The target was a bulb-type lectin domain-containing protein.

Target sequence: MSISMRGVTAKSLIAAAMAAVVVTGTAGSASAAHAYEEKLVKGEYLGFGDYIQRQTYSGDGYFRLIMQSDGNLVLYRVKYSNGARKVCWASNTQYAGGTYVTYQQDGNFVMYPDWSTRAVWHSNTYGGGGSTVDINKFGVLYVGTTQISSQAACTTF

Starting minibinder sequence: MTELERLLERFERLLERMGELTVREAKELYEEMRELLAEVEDSALRRAVRREQHRIARAVAEALQ

All structures and binding outcomes described here were predicted by computation, and none was measured.

## V23M

The V23M swap, in the binder's second helix, was predicted to be deleterious. Val23 had made a backbone-to-backbone hydrogen bond with target Met1 and rested against both Met1 and Ile3. The mutant could not be placed reliably on the target, perhaps because the longer methionine crowded a spot where the two backbones had to meet.

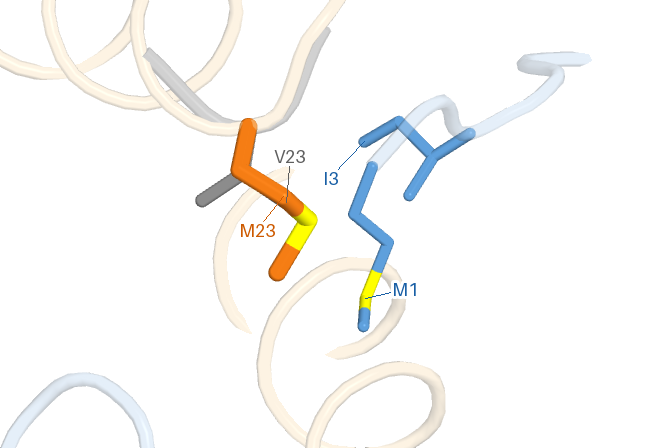
The V23M mutant laid onto the parent's pose, with the old side chain in gray, the new one in orange, and target Met1 and Ile3 in blue. In every panel, a dashed line is a polar contact in that particular model; the text follows the consensus of the predictions, so the two can differ.

## E52Y

Predicted affinity was essentially unchanged by E52Y, in the third helix, and the swap was not kept. Glu52 had lain against target Leu13, and tyrosine did the same. Apparently either the glutamate's methylene groups or an aromatic ring could cover this leucine, and the negative charge was dispensable.

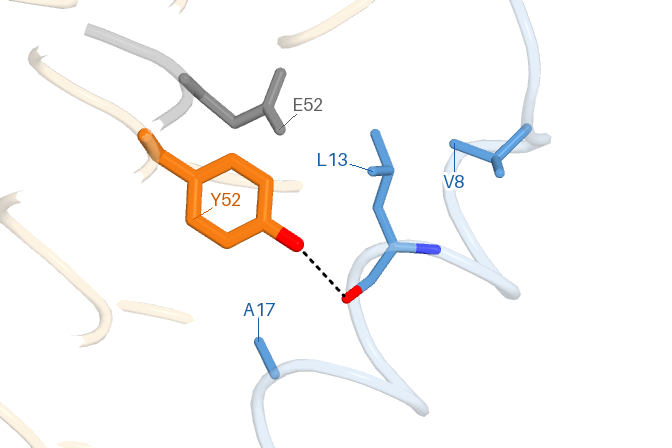
The E52Y swap with target Val8, Leu13 and Ala17.

## S43G

S43G, also in the third helix, was predicted to be neutral, and the parent sequence stood. Ser43 had leaned on target Tyr36, whereas glycine only grazed Ala35. The serine's contact therefore seemed to contribute little.

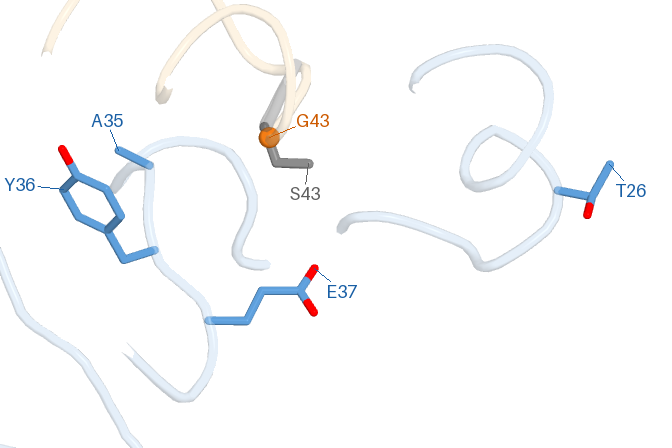
The S43G swap near target Thr26, Ala35, Tyr36 and Glu37.

## V60M

With V60M, late in the third helix, predicted affinity fell. Val60 had nestled against target Ile3 and Trp115, and the mutant had no dependable bound arrangement. Since methionine is also nonpolar, its extra length and flexibility were the likelier cause.

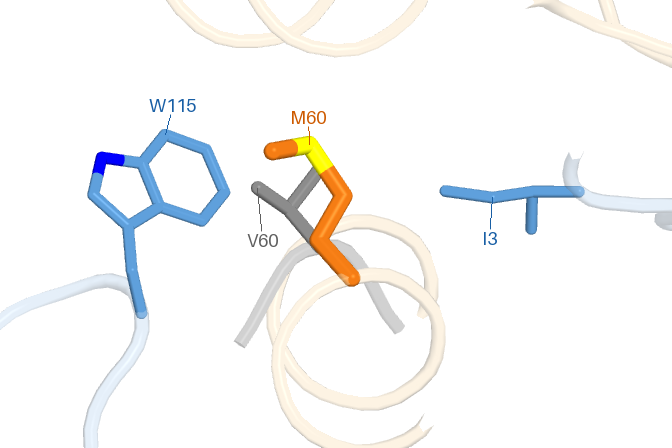
The V60M swap beside target Ile3 and Trp115.

## L8D and A61V

The pair L8D and A61V was predicted to be deleterious. Leu8, in the first helix, had met target Ile14 and Met18, while Ala61, in the third, had sat against target Trp115 and Ser116. The mutant's placement was uncertain. A carboxylate facing nonpolar side chains could have been costly, as could a branched residue in an alanine's space, but the two effects were not separated.

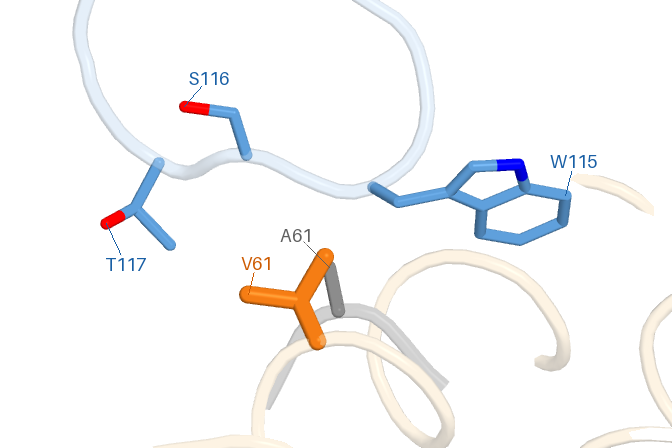
The A61V swap with target Trp115, Ser116 and Thr117.

## R50N and R58V

Predicted affinity fell sharply when R50N and R58V were made together in the third helix. Arg50 had formed a salt bridge with target Asp50 and lain along Tyr45. Arg58 had hydrogen-bonded to target Tyr100 and contacted Tyr112. No convincing complex emerged for the mutant. Both replacements lacked arginine's reach and charge, so either or both may have caused the loss.

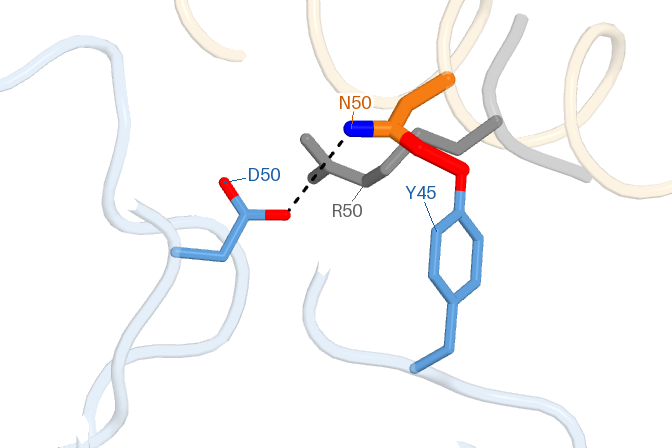
The R50N swap next to target Tyr45 and Asp50.

## L21Q and R47F

Combining L21Q with R47F was predicted to be strongly deleterious. Leu21, in the binder's short strand, had shared a backbone hydrogen bond with target Ile3, and Arg47, in the third helix, had formed a salt bridge with target Glu44. The mutant found no well-defined position. Phenylalanine could not replace that charge pair, a plausible source of harm, although the polar glutamine may have contributed.

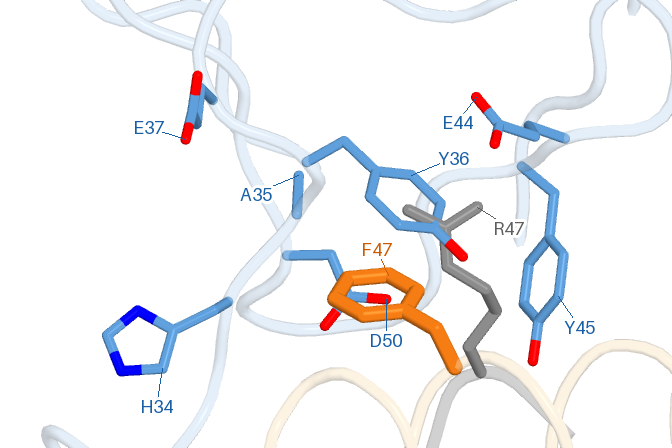
The R47F swap amid target residues including Ala35, Tyr36 and Glu44.

## R51P

R51P lowered predicted affinity. Arg51 had only brushed target Glu44, yet the mutant could not be positioned with any certainty. Proline lacks the amide hydrogen that a helix needs, so it probably distorted the third helix between binder Arg50 and His54, both of which engaged the target.

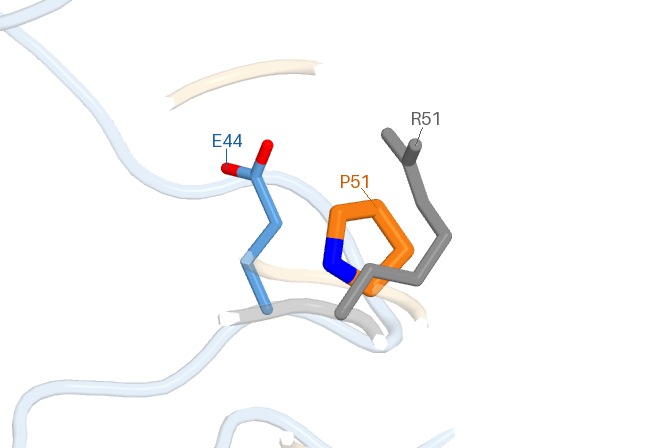
The R51P swap and target Glu44.

## L4R and L21M

Predicted affinity rose sharply with L4R and L21M, and this mutant became the parent sequence. In the first helix, Leu4 had touched target Val21, whereas Arg4 had no consistent partner in this model. In the binder's strand, Met21 preserved the backbone hydrogen bond to target Ile3 and added a contact with Met5.

A flexible, unbranched side chain may have reached nonpolar surface that leucine missed, reinforcing the paired strands. Neither swap was tried alone, however, so the gain could be credited only to the pair.

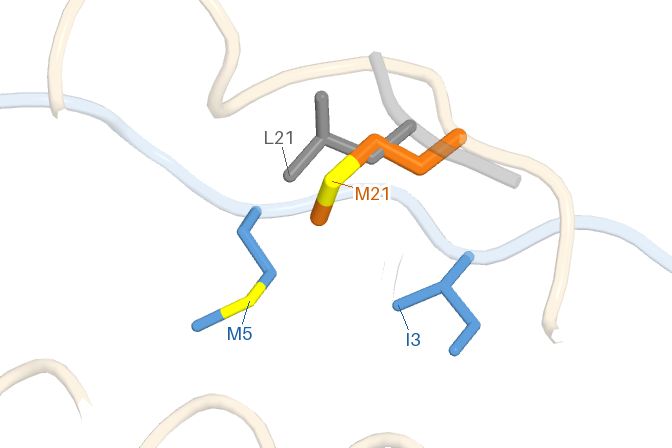
The L21M swap alongside target Ile3 and Met5.

## V60F

Made in the new parent sequence, V60F was predicted to be highly deleterious. Val60 had been seated against target Trp115, and the phenylalanine mutant gave no trustworthy complex. Together with V60M, this suggested a space that fitted a compact nonpolar side chain and resisted larger ones.

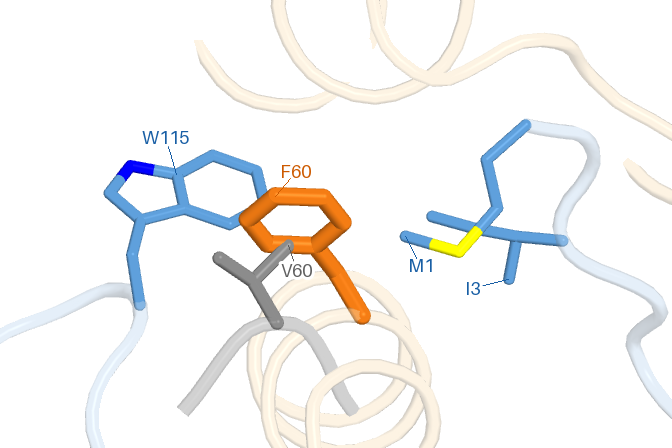
The V60F swap with target Met1, Ile3 and Trp115.

## H54F

H54F, in the third helix, was predicted to be beneficial and was carried forward into the parent sequence. His54 had lain against target Tyr45 and Tyr100. Phenylalanine retained both contacts and also reached Gly47. A less polar ring of similar size probably suited the two tyrosines better, and the glycine, having no side chain, may have allowed a close approach.

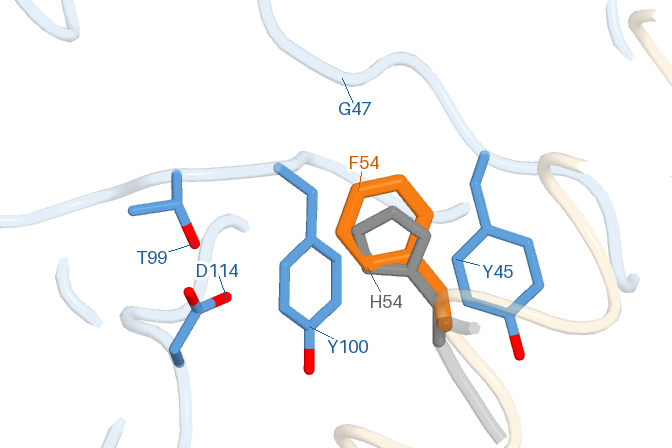
The H54F swap among target Tyr45, Gly47, Thr99, Tyr100 and Asp114.

## M21P and K27R

Predicted affinity held about level with M21P and K27R, and neither was adopted. Binder Pro21 kept methionine's contacts with target Ile3 and Met5, including the backbone hydrogen bond to Ile3. Proline can accept such a bond through its carbonyl even though it cannot donate one. In the second helix, Arg27 lay against target Trp115 as lysine had, so both swaps appeared to preserve the existing interactions.

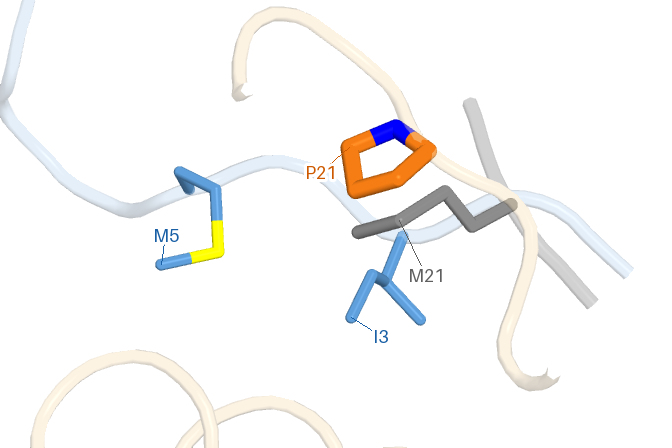
The M21P swap beside target Ile3 and Met5.

## E52L

E52L brought a steep fall in predicted affinity. Leu52 touched target Leu13 just as glutamate had, but other contacts moved. Binder Leu15 exchanged target Leu13 for Ile14. Binder Arg55 lost its contact with target Met5 and its hydrogen bond to the Arg6 backbone, meeting Thr9 instead.

These indirect changes may have accounted for the fall. Loss of charge alone was a poor explanation, since tyrosine had been tolerated here in the starting sequence, and the contacts did not reveal why leucine differed.

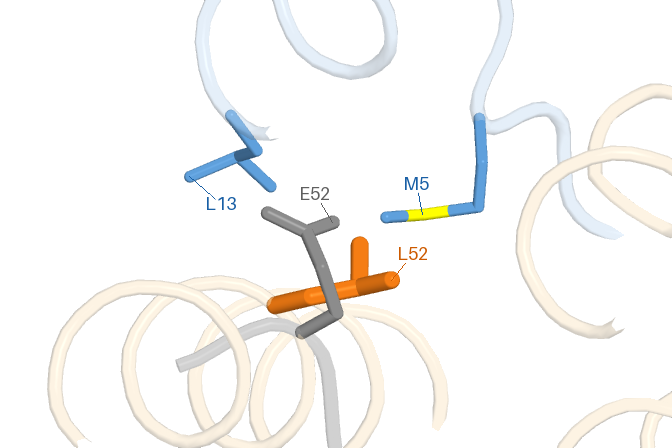
The E52L swap with target Met5 and Leu13.

## T22W and R51H

The mutant carrying T22W and R51H was predicted to be severely deleterious. In the strand, Thr22 had skimmed target Met1 and Ser2, whereas tryptophan lay against Leu13 and Ala16. Binder Arg51 had lightly touched target Gly43 and Tyr45, and histidine formed a hydrogen bond to the Gly43 backbone.

The binder also shifted as a whole. Its Leu8 picked up target Met1, but its Glu12 left target Ile14 and its Leu15 left target Ala10 and Leu13. The new contacts seemingly came at the cost of the first helix's fit, though neither swap could be singled out.

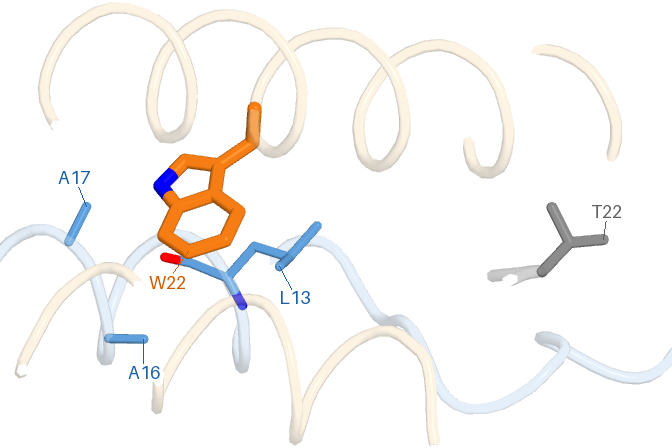
The T22W swap near target Leu13, Ala16 and Ala17, with the parent binder laid onto the mutant's pose.

## S43Y and A57L

Predicted affinity fell with S43Y and A57L, both in the third helix. Ser43, by then in only faint contact with target His34, became a tyrosine resting on target Val21 and Tyr36. Leu57 pressed against target Tyr100, Asp114 and Trp115, which alanine had scarcely reached. Binder Phe11, Leu45 and Ala48 also gained contacts with target Ala10, Ile14 and Leu13, respectively.

Against these gains, binder Tyr30 lost its hydrogen bond and packing with target Asp114, and binder Glu12 parted from target Ile14. One possible reading was that added bulk displaced a polar interaction worth more than the new packing.

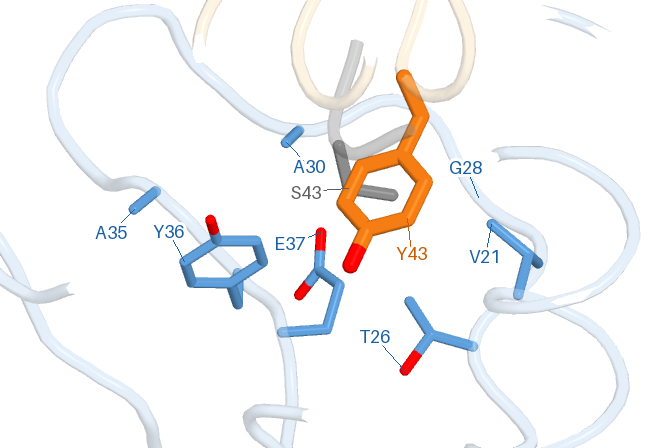
The S43Y swap amid target residues including Val21, Ala35 and Tyr36.

## R47L

R47L was predicted to be strongly deleterious. Arg47 had stretched across target Ala35 and Tyr36 and formed a salt bridge with Glu44, and without it the binding mode was unresolved. This single swap showed what the earlier pair containing R47F could not: replacing the arginine with a nonpolar residue was enough for a large predicted loss, probably because the site needed its charge and reach.

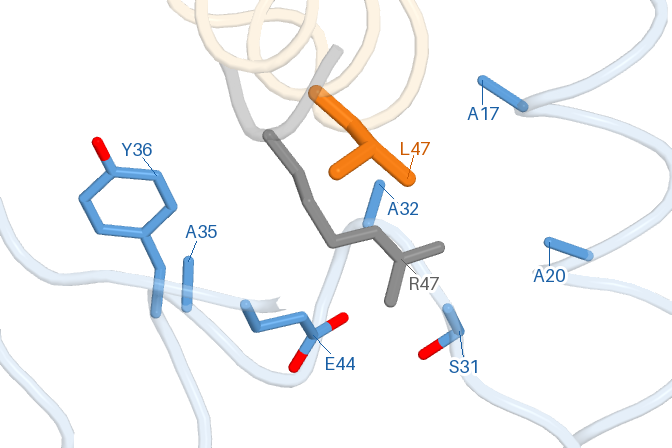
The R47L swap with nearby target residues, among them Ala35, Tyr36 and Glu44.

## A26I and F54W

With A26I and F54W, predicted affinity fell a long way. Ala26, in the second helix, had fitted against target Ile3, and Phe54 against target Tyr45, Gly47 and Tyr100. The mutant yielded no reliable placement. Both swaps enlarged side chains already touching the target, so crowding at either site was plausible.

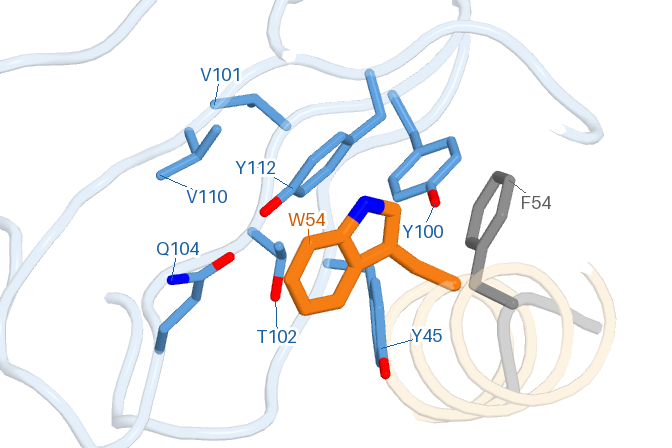
The F54W swap, with the mutant laid onto the parent's pose, among target residues including Tyr45, Tyr100 and Tyr112.

## What the predictions favored

The best design carried L4R, L21M and H54F, and its predicted affinity was far above that of the starting sequence.

Final sequence: MTERERLLERFERLLERMGEMTVREAKELYEEMRELLAEVEDSALRRAVRREQFRIARAVAEALQ

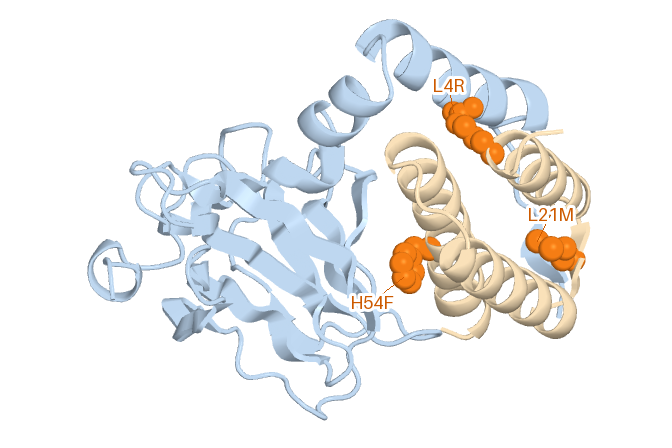
The whole final complex, with the target in pale blue, the binder in pale orange and the side chains that differ from the start as orange spheres.

The predictions favored a binder that paired with the target's N-terminal segment, through backbone hydrogen bonds from binder Gly19, Met21 and Val23 to target Met5, Ile3 and Met1. Position 21 appeared to suit a nonpolar side chain that reached target Met5, as methionine and proline both did. In the first helix, nonpolar Leu8, Phe11 and Leu15 covered target Ala10, Leu13, Ile14 and Met18. Binder Arg4 also lay against target Met18 and Val21 in the final model.

Along the third helix, the favored pattern was arginine at positions 47 and 50, opposite target Glu44 and Asp50, and phenylalanine at 54, against target Tyr45 and Tyr100. Binder Arg55 bonded to the backbone of target Arg6, and binder Arg58 met target Tyr100 and Tyr112. Around target Trp115, the models preferred the binder's compact Val60 and retained its Ala61, while binder Tyr30 hydrogen-bonded to target Asp114.

The predictions argued against methionine at position 23, larger residues at 60, a nonpolar replacement for Arg47, proline at 51 and leucine at 52. Paired swaps gave less certain warnings against a charge at 8, shorter side chains at 50 and 58, and extra bulk at 22, 26, 43, 54, 57 or 61. Added contacts accompanied a predicted gain when the surrounding fit held, but not when established interactions were displaced.